# A minibinder against a Bifidobacterium glutamine N5-methyltransferase

## The starting complex

The starting design is a 76-residue minibinder that lays two helices and a short strand against a glutamine N5-methyltransferase from Bifidobacterium, or possibly one domain of it.

Target sequence: MAEIMTIKLGGRTNFVEEIPYGGGAKRSQYGWEEGMTEDQCWEAAQGWWRLEPGRAIRAKLALVLNNDSEVVAIGRIEGVVKGEDRLWLLGKQDATGYEQWLHKHVNRNRSQNPIAYFDEKRFVKPEDVTAETADIIIDDAKN

Starting binder: MSEEEIRKEIAKILRPVVEDLIALFPKVSRINSKNPSEELEELRKILMKLIKEFVKLLKYFKGDDAGDWEVYFKEN

Structure prediction before any mutation:
């Protein structure tokens, strides 16, 4: 049973992953802003997070989402380092086999936590993505 | 110095090294992604190994700062 991790980046103007002021979490310099490359998005998504390391390491893929829940990068988790209250994802930006998911949305993600996990079976397979596909996560019963 | 004090001093030395390795890793990964090469991939793998081993050392030398450190790698 494979899971897909999603990592939602906050706005760059808010450099702390804390709440308020227009919904903009303040992220350090690792938040998202328009114009970032896929590699930059992945770099911003690697750290730091509050997450369960074992679950993260078992994820098949990590989808980096912007504030609109658009997929802006795809990565593979190879390790996790926990240091005190900080957790870093060690991995590689690599959308091979999943390029069709880039710039699509994961709108079923209502998590208040930037990190969320979904069963792989809830996702539209890359080969089934069309120009009309906007949201790649499907209803839980769809298969 | 007591053995406990010596261990704490070693942990204080190791901690910034671990932090620097962690900060370096995404930079090497990014360069390797843009300019793939065997040399850069080897460096990336070496950094992963160094992080793993230095976290082990940090945990071995018991300091309050070292007690919470953990590393988890996918089947290596």
């Amino acid at each position: 049973m494979a899971e897909i991790m999603t990592i939602k980046l906050g706005g760059r103007t808010n450099f702390v992953e804390e709440i308020p002021y227009g919904g903009g979490a303040k992220r350090s310099q690792y938040g998202w802003e328009e114009g970032m490359t896929e590699d930059q998005c992945w770099e911003a998504a690697q750290g730091w997070w509050r997450l369960e390391p074992g679950r993260a390491i078992r994820a098949k893929l990590a989808l980096v989402l912007n504030n609109d829940s658009e997929v802006v990068a795809i990565g593979r988790i190879e390790g996790v380092v926990k240091g005190e209250d900080r957790l870093w994802l060690l991995g590689k930006q690599d959308a091979t086999g999943y390029e069709q998911w880039l710039h699509k949305h994961v709108n079923r993600n209502r998590s208040q936590n930037p990190i969320a996990y979904f069963d792989e079976k809830r996702f539209v397979k890359p080969e089934d993505v069309t120009a009309e596909t906007a949201d790649i996560i499907i209803d839980d019963a769809k298969n | 110095m007591s053995e406990e004090e010596i261990r704490k001093e070693i942990a204080k030395i190791l901690r910034p090294v671990v932090e620097d390795l962690i900060a370096l890793f995404p930079k090497v990964s990014r360069i390797n992604s843009k300019n793939p090469s065997e040399e850069l991939e080897e460096l990336r793998k070496i950094l992963m190994k160094l992080i793993k081993e230095f976290v082990k050392l940090l945990k071995y030398f018991k300091g309050d700062d070292a007690g919470d450190w953990e590393v988890y790698f996918k089947e290596n």

Binder residues Glu70, Tyr72 and Lys74 pair through their backbones with target Lys82, Val80 and Glu78. The binder's Ile22, Phe25, Ile51 and Trp69 cover a nonpolar patch formed by target Val81, Trp88 and Leu90, with salt bridges around it.

All structures and binding outcomes here are computer predictions, not measurements. Each mutant is made from, and compared with, the best design so far, called the baseline.

## The strand and the charged rim

The first mutant changes serine 29 to tyrosine in the first helix and glutamate 70 to histidine in the strand. The pair is predicted to be harmless, but the baseline stays. Tyr29 gains a hydrogen bond to target Glu78, to no evident benefit. His70 keeps the backbone pairing with target Lys82, which needs no particular side chain.

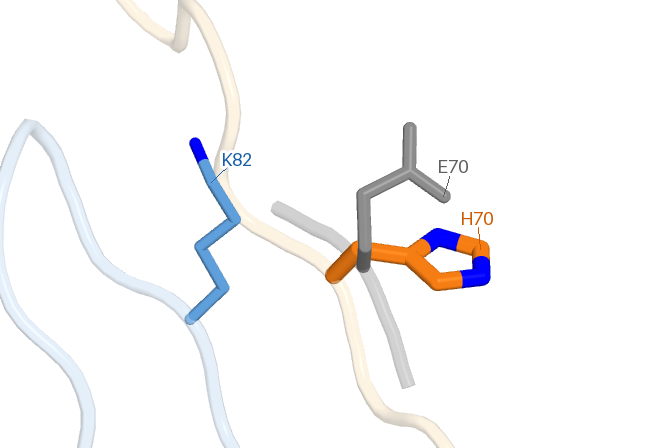
Glutamate 70 to histidine beside target Lys82, with the old side chain gray, the new one orange and target residues blue. Here and below, any dashes link polar atoms that lie close in one sampled model; some don't hold up in repeat predictions, and the text doesn't count them.

Changing methionine 48 to proline in the second helix, with glutamate 70 to tyrosine and valine 71 to isoleucine in the strand, is expected to reduce affinity greatly and is rejected. Met48 and Val71 originally touch target Glu78 and Val81, respectively, but the mutant cannot be placed reliably. Proline may break the helix, though its effect is not isolated.

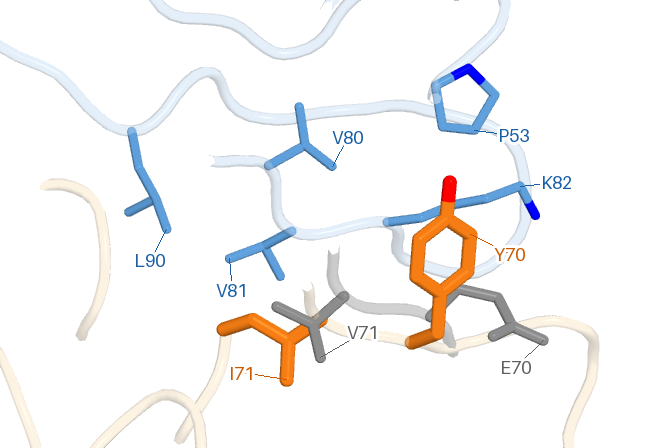
Glutamate 70 to tyrosine and valine 71 to isoleucine, with target Val80, Val81 and Lys82.

Arginine 15 to alanine and asparagine 32 to aspartate, both in the first helix, come out ahead in the prediction and form the new baseline. Ala15 gives up a salt bridge to target Glu84, but binder Lys62 takes over. Position 32, previously without a stable partner, now pairs with target Lys92, while binder Lys34 reaches target Asp39. Better charge matching along the rim may explain the gain.

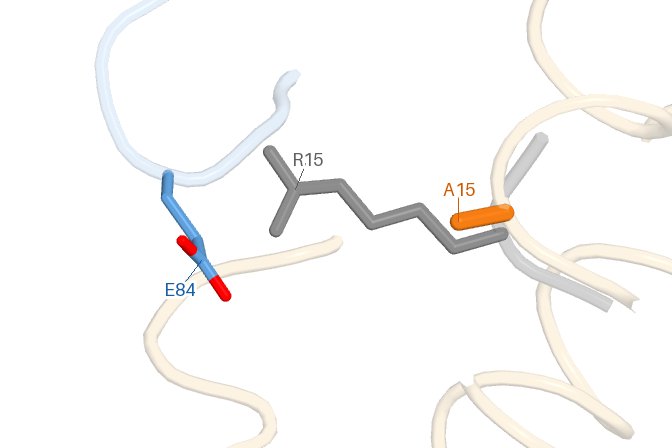
Arginine 15 to alanine, with target Glu84.

Lysine 62 to arginine in the second helix, with tyrosine 72 to valine in the strand, is predicted to destabilize the complex and is dropped. Arg62 stays positive but loses the bridge to target Glu84. The smaller Val72 keeps its backbone pairing but no longer rests against target Val80. Either loss could matter.

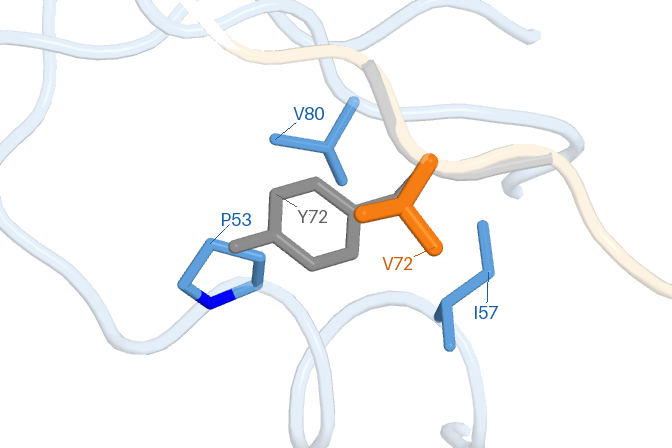
Tyrosine 72 to valine, with target Pro53, Ile57 and Val80.

Proline 26 to arginine in the first helix, with tyrosine 72 to histidine, is expected to enhance affinity, and both are carried forward. Where proline makes no lasting contact, Arg26 hydrogen-bonds to target Tyr21 and lies against target Gln46, despite the like charge of target Arg27 nearby. His72 covers less than tyrosine, so the gain plausibly comes from position 26, where removing proline may also steady the helix.

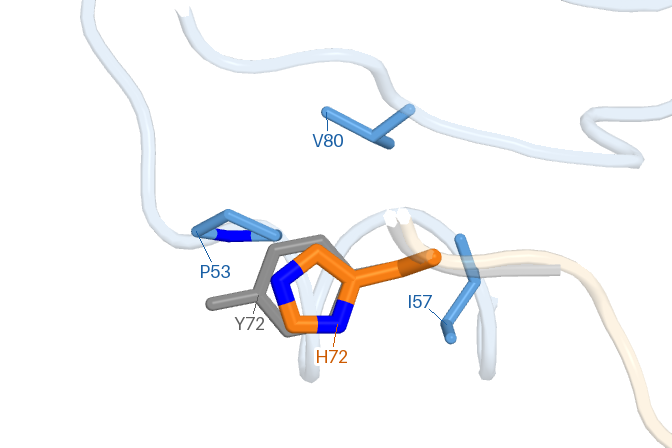
Tyrosine 72 to histidine, with target Pro53, Ile57 and Val80.

## The helical face

Arginine 44 to aspartate and isoleucine 51 to threonine, both in the second helix, are predicted to be very harmful and are discarded. Asp44 replaces a salt bridge to target Glu78 with likely repulsion. Thr51 also brings a polar group to a position that grazes the nonpolar patch.

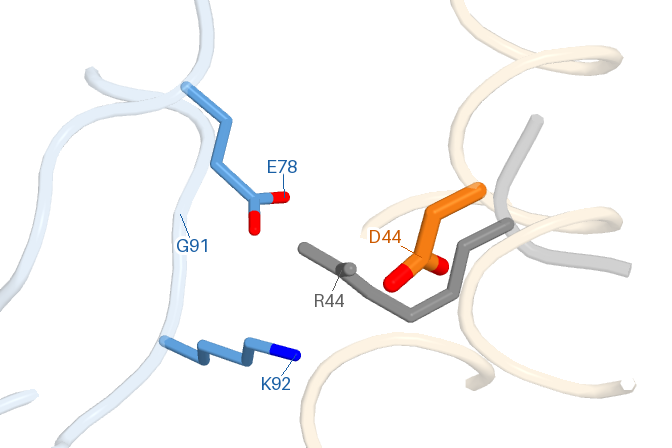
Arginine 44 to aspartate, with target Glu78, Gly91 and Lys92.

A mutant combining isoleucine 22 to lysine, serine 29 to tyrosine and, in the loop before the strand, aspartate 68 to glutamine falls far behind in the prediction and is not kept. Lys22 leaves target Val81 and Trp88, the binder shifts, and its Asp32 loses target Lys92. Tyr29 was tolerated earlier and Gln68 remains peripheral, so putting charge on the nonpolar patch is the likeliest cause.

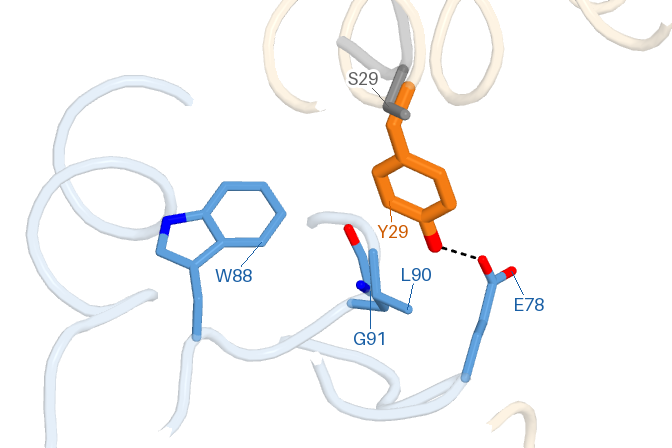
Serine 29 to tyrosine, with the old binder laid onto the new pose and target Glu78, Trp88, Leu90 and Gly91 drawn.

Glutamate 19 to aspartate in the first helix, with valine 71 to isoleucine, is expected to reduce affinity, leaving the baseline unchanged. The shorter Asp19 trades target Gly23 and Trp88 for Gly24. Ile71 fits more closely against target Val81, but binder Lys74 loses its hydrogen bond to target Ala59.

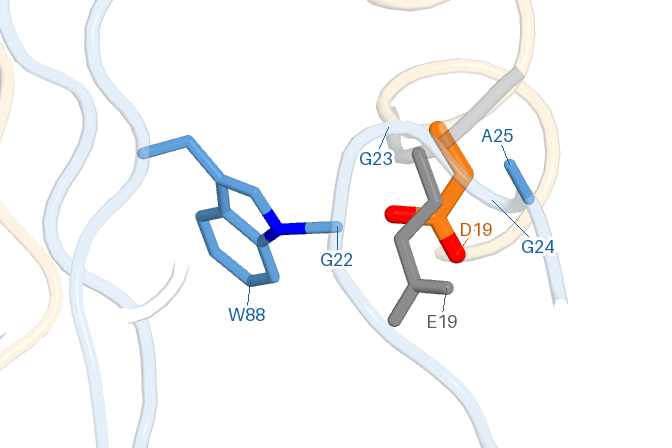
Glutamate 19 to aspartate, with target Gly23, Gly24 and Trp88.

Glutamate 19 to isoleucine with aspartate 68 to lysine also comes out behind in the prediction and is set aside. Ile19 preserves the glutamate's contacts, and Lys68 moves closer to target Lys82 and Glu84. The cost may be indirect, as binder Arg26, Trp69 and His72 lose target Gln46, Trp88 and Pro53, respectively.

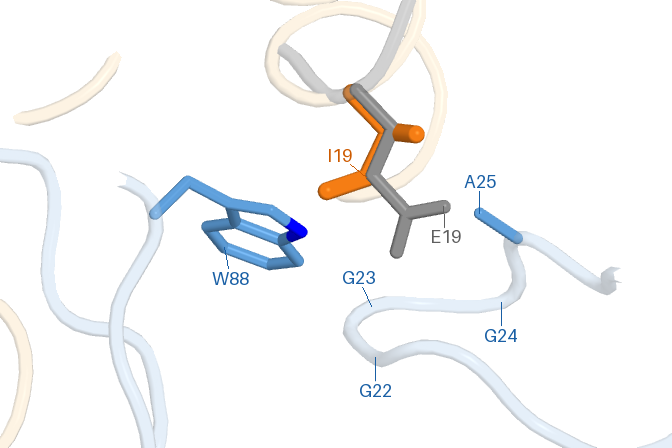
Glutamate 19 to isoleucine, with target Gly23, Gly24 and Trp88.

Arginine 26 to leucine and serine 33 to leucine, both in the first helix, are predicted to be harmful and are not adopted. Leu26 cannot hydrogen-bond to target Tyr21 and only brushes the nonpolar patch. Leu33 touches target Asp39 and Gln93 but loses serine's bond to the latter's backbone. This edge appears to suit polar side chains.

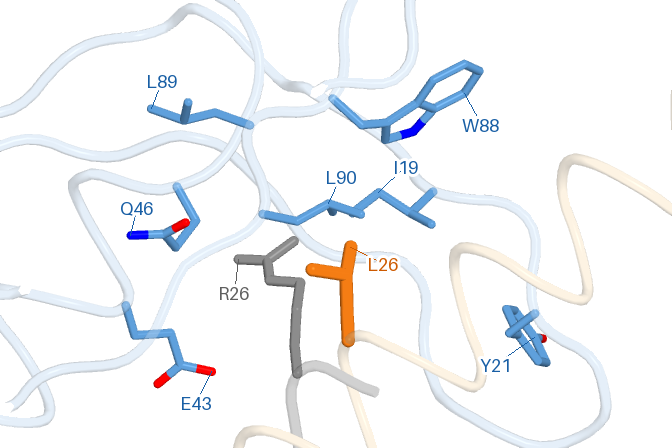
Arginine 26 to leucine, with target Tyr21, Gln46, Trp88 and Leu90.

## The loop and the aromatic contacts

Phenylalanine 25 to tyrosine and arginine 26 to leucine in the first helix, with tryptophan 69 to lysine in the loop, are predicted to destabilize the complex severely and are rejected. Tyr25 stays on target Leu90 and adds hydrogen bonds to target Glu78 and Gly91. However, Leu26 again removes arginine's polar contact, and Lys69 scarcely engages the surface that tryptophan covers, from target Val81 to Trp88. These losses probably dominate.

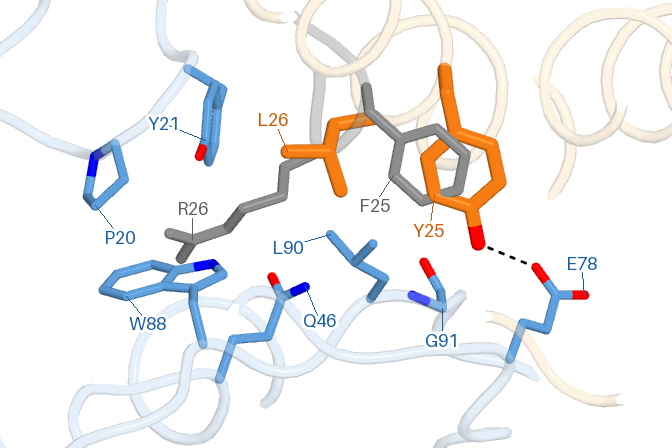
Arginine 26 to leucine and phenylalanine 25 to tyrosine, with target Tyr21, Gln46, Glu78, Leu90 and Gly91.

Valine 55 to isoleucine in the second helix, aspartate 68 to phenylalanine and, in the strand, phenylalanine 73 to glycine are expected to reduce affinity sharply, so the baseline stands. Ile55 gains closer contact with target Val81, and Phe68 stays marginal. Gly73 gives up the ring's contact with target Gly79 and Leu90, and its flexibility may loosen the strand.

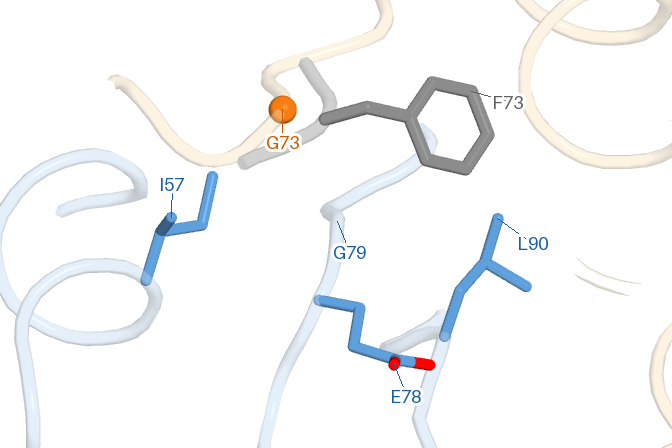
Phenylalanine 73 to glycine, with target Ile57, Glu78, Gly79 and Leu90.

Valine 71 to proline, with lysine 74 to arginine just past the strand, comes out far behind in the prediction and is dropped. Position 71 touches the target only lightly either way, but proline may distort the strand. Arg74 trades a hydrogen bond to target Ala59 for one to Ile57 and approaches the like-charged target Arg76.

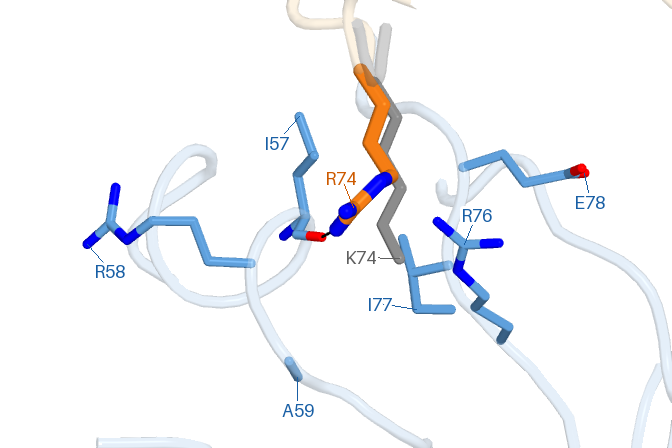
Lysine 74 to arginine, with target Ile57, Ala59, Arg76 and Glu78.

The loop mutations aspartate 65 to arginine and tryptophan 69 to threonine are predicted to be very harmful and are discarded. Arg65 loses only a glancing contact with target Glu84. Thr69, like lysine before it, fails to cover target Val81 and Trp88, which again suggests that a broad ring is needed.

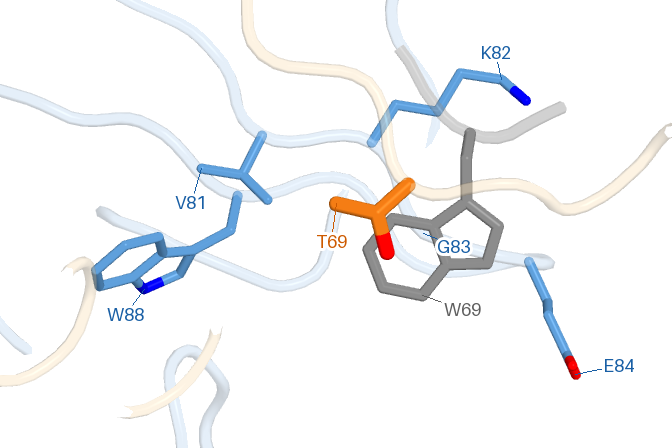
Tryptophan 69 to threonine, with target Val81, Gly83, Glu84 and Trp88.

Aspartate 20 to glutamate in the first helix, phenylalanine 25 to tyrosine and histidine 72 to tyrosine are together predicted to stabilize the complex and become the baseline. Position 20 remains out of contact. Tyr25 keeps target Leu90 while its hydroxyl bonds to target Glu78, and Tyr72 regains target Val80. Both rings plausibly contribute, and Tyr25 now seems unlikely to have caused the earlier setback.

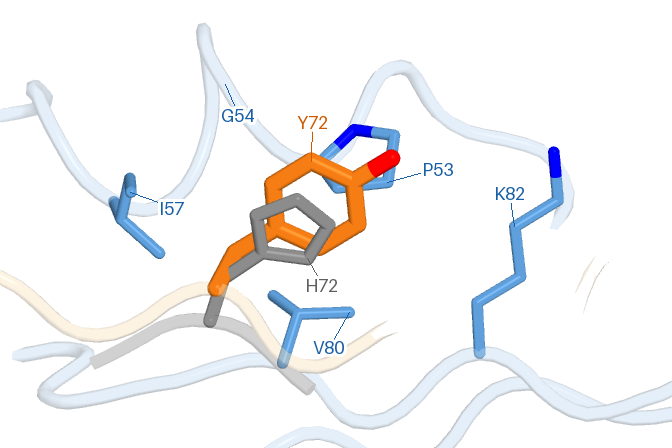
Histidine 72 to tyrosine, with target Pro53, Ile57 and Val80.

Glycine 67 to glutamate in the loop, with phenylalanine 73 to glutamate, comes out level in the prediction, and the baseline is retained. Position 67 has no lasting target contact with either residue. In this baseline Phe73 only skims the target, as does Glu73. Its ring therefore seems dispensable here, and the earlier glycine mutant may have suffered from flexibility or its other mutations.

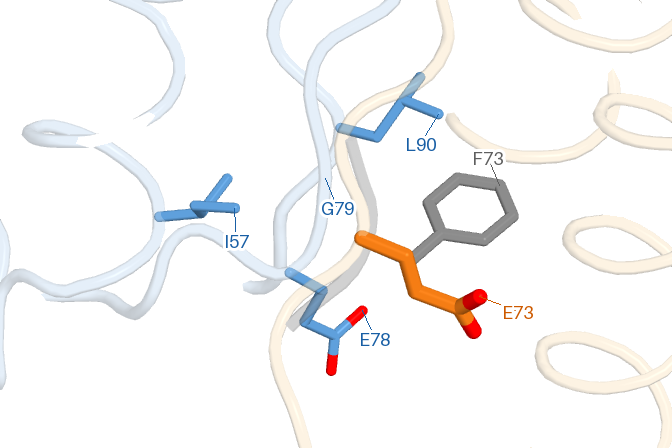
Phenylalanine 73 to glutamate, with target Ile57, Glu78, Gly79 and Leu90.

Arginine 30 to tryptophan in the first helix, isoleucine 51 to valine and tyrosine 72 to glutamine are expected to reduce affinity greatly and are not kept. Trp30 exchanges a salt bridge to target Glu43 for a hydrogen bond to target Asp39. Val51 retreats from target Leu90, and Gln72 loses side-chain contact with target Val80. No single loss can be assigned the blame.

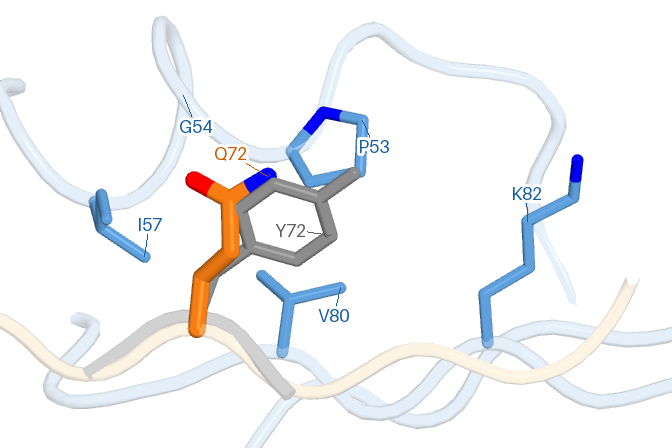
Tyrosine 72 to glutamine, with target Pro53, Ile57 and Val80.

## The resulting interface

The best design overall carries Ala15, Glu20, Tyr25, Arg26 and Asp32, with position 72 back at tyrosine. It comes out far ahead of the start in the prediction, with a confidently modelled interface.

Final binder: MSEEEIRKEIAKILAPVVEELIALYRKVSRIDSKNPSEELEELRKILMKLIKEFVKLLKYFKGDDAGDWEVYFKEN

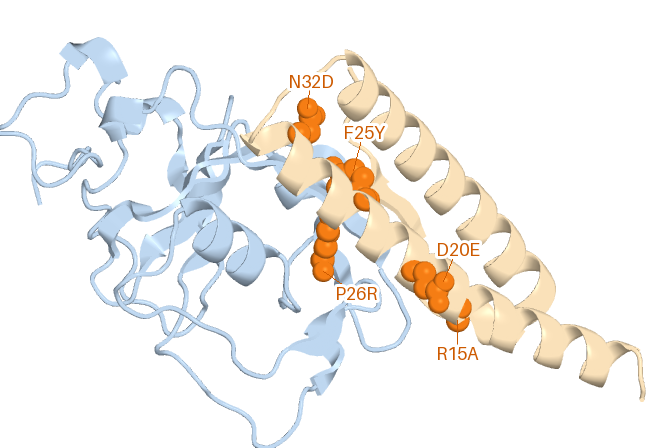
The final complex, with the target pale blue, the binder pale orange and side chains that differ from the start as orange spheres.

The predictions favor a binder whose strand pairs with target Glu78, Val80 and Lys82, with tyrosine at binder position 72 over target Pro53 and Val80. Target Val81, Trp88 and Leu90 call for nonpolar cover, supplied by binder Ile22, Trp69 and Tyr25, the last also bonding to target Glu78.

Around this core, they favor matched charges: binder Arg30, Lys34, Arg44 and Lys62 face target Glu43, Asp39, Glu78 and Glu84, respectively, and binder Asp32 and Glu19 face target Lys92 and Arg86. Binder Arg26, Ser33 and Lys74 supply hydrogen bonds to the target backbone, while positions 70 and 73 allow some variation.

Although mutations were always tested in combination, the predictions argue against charge at binder position 22, an acid at 44, leucine at 26, loss of the ring at 69 or 72, proline in the second helix, and proline or glycine in the strand.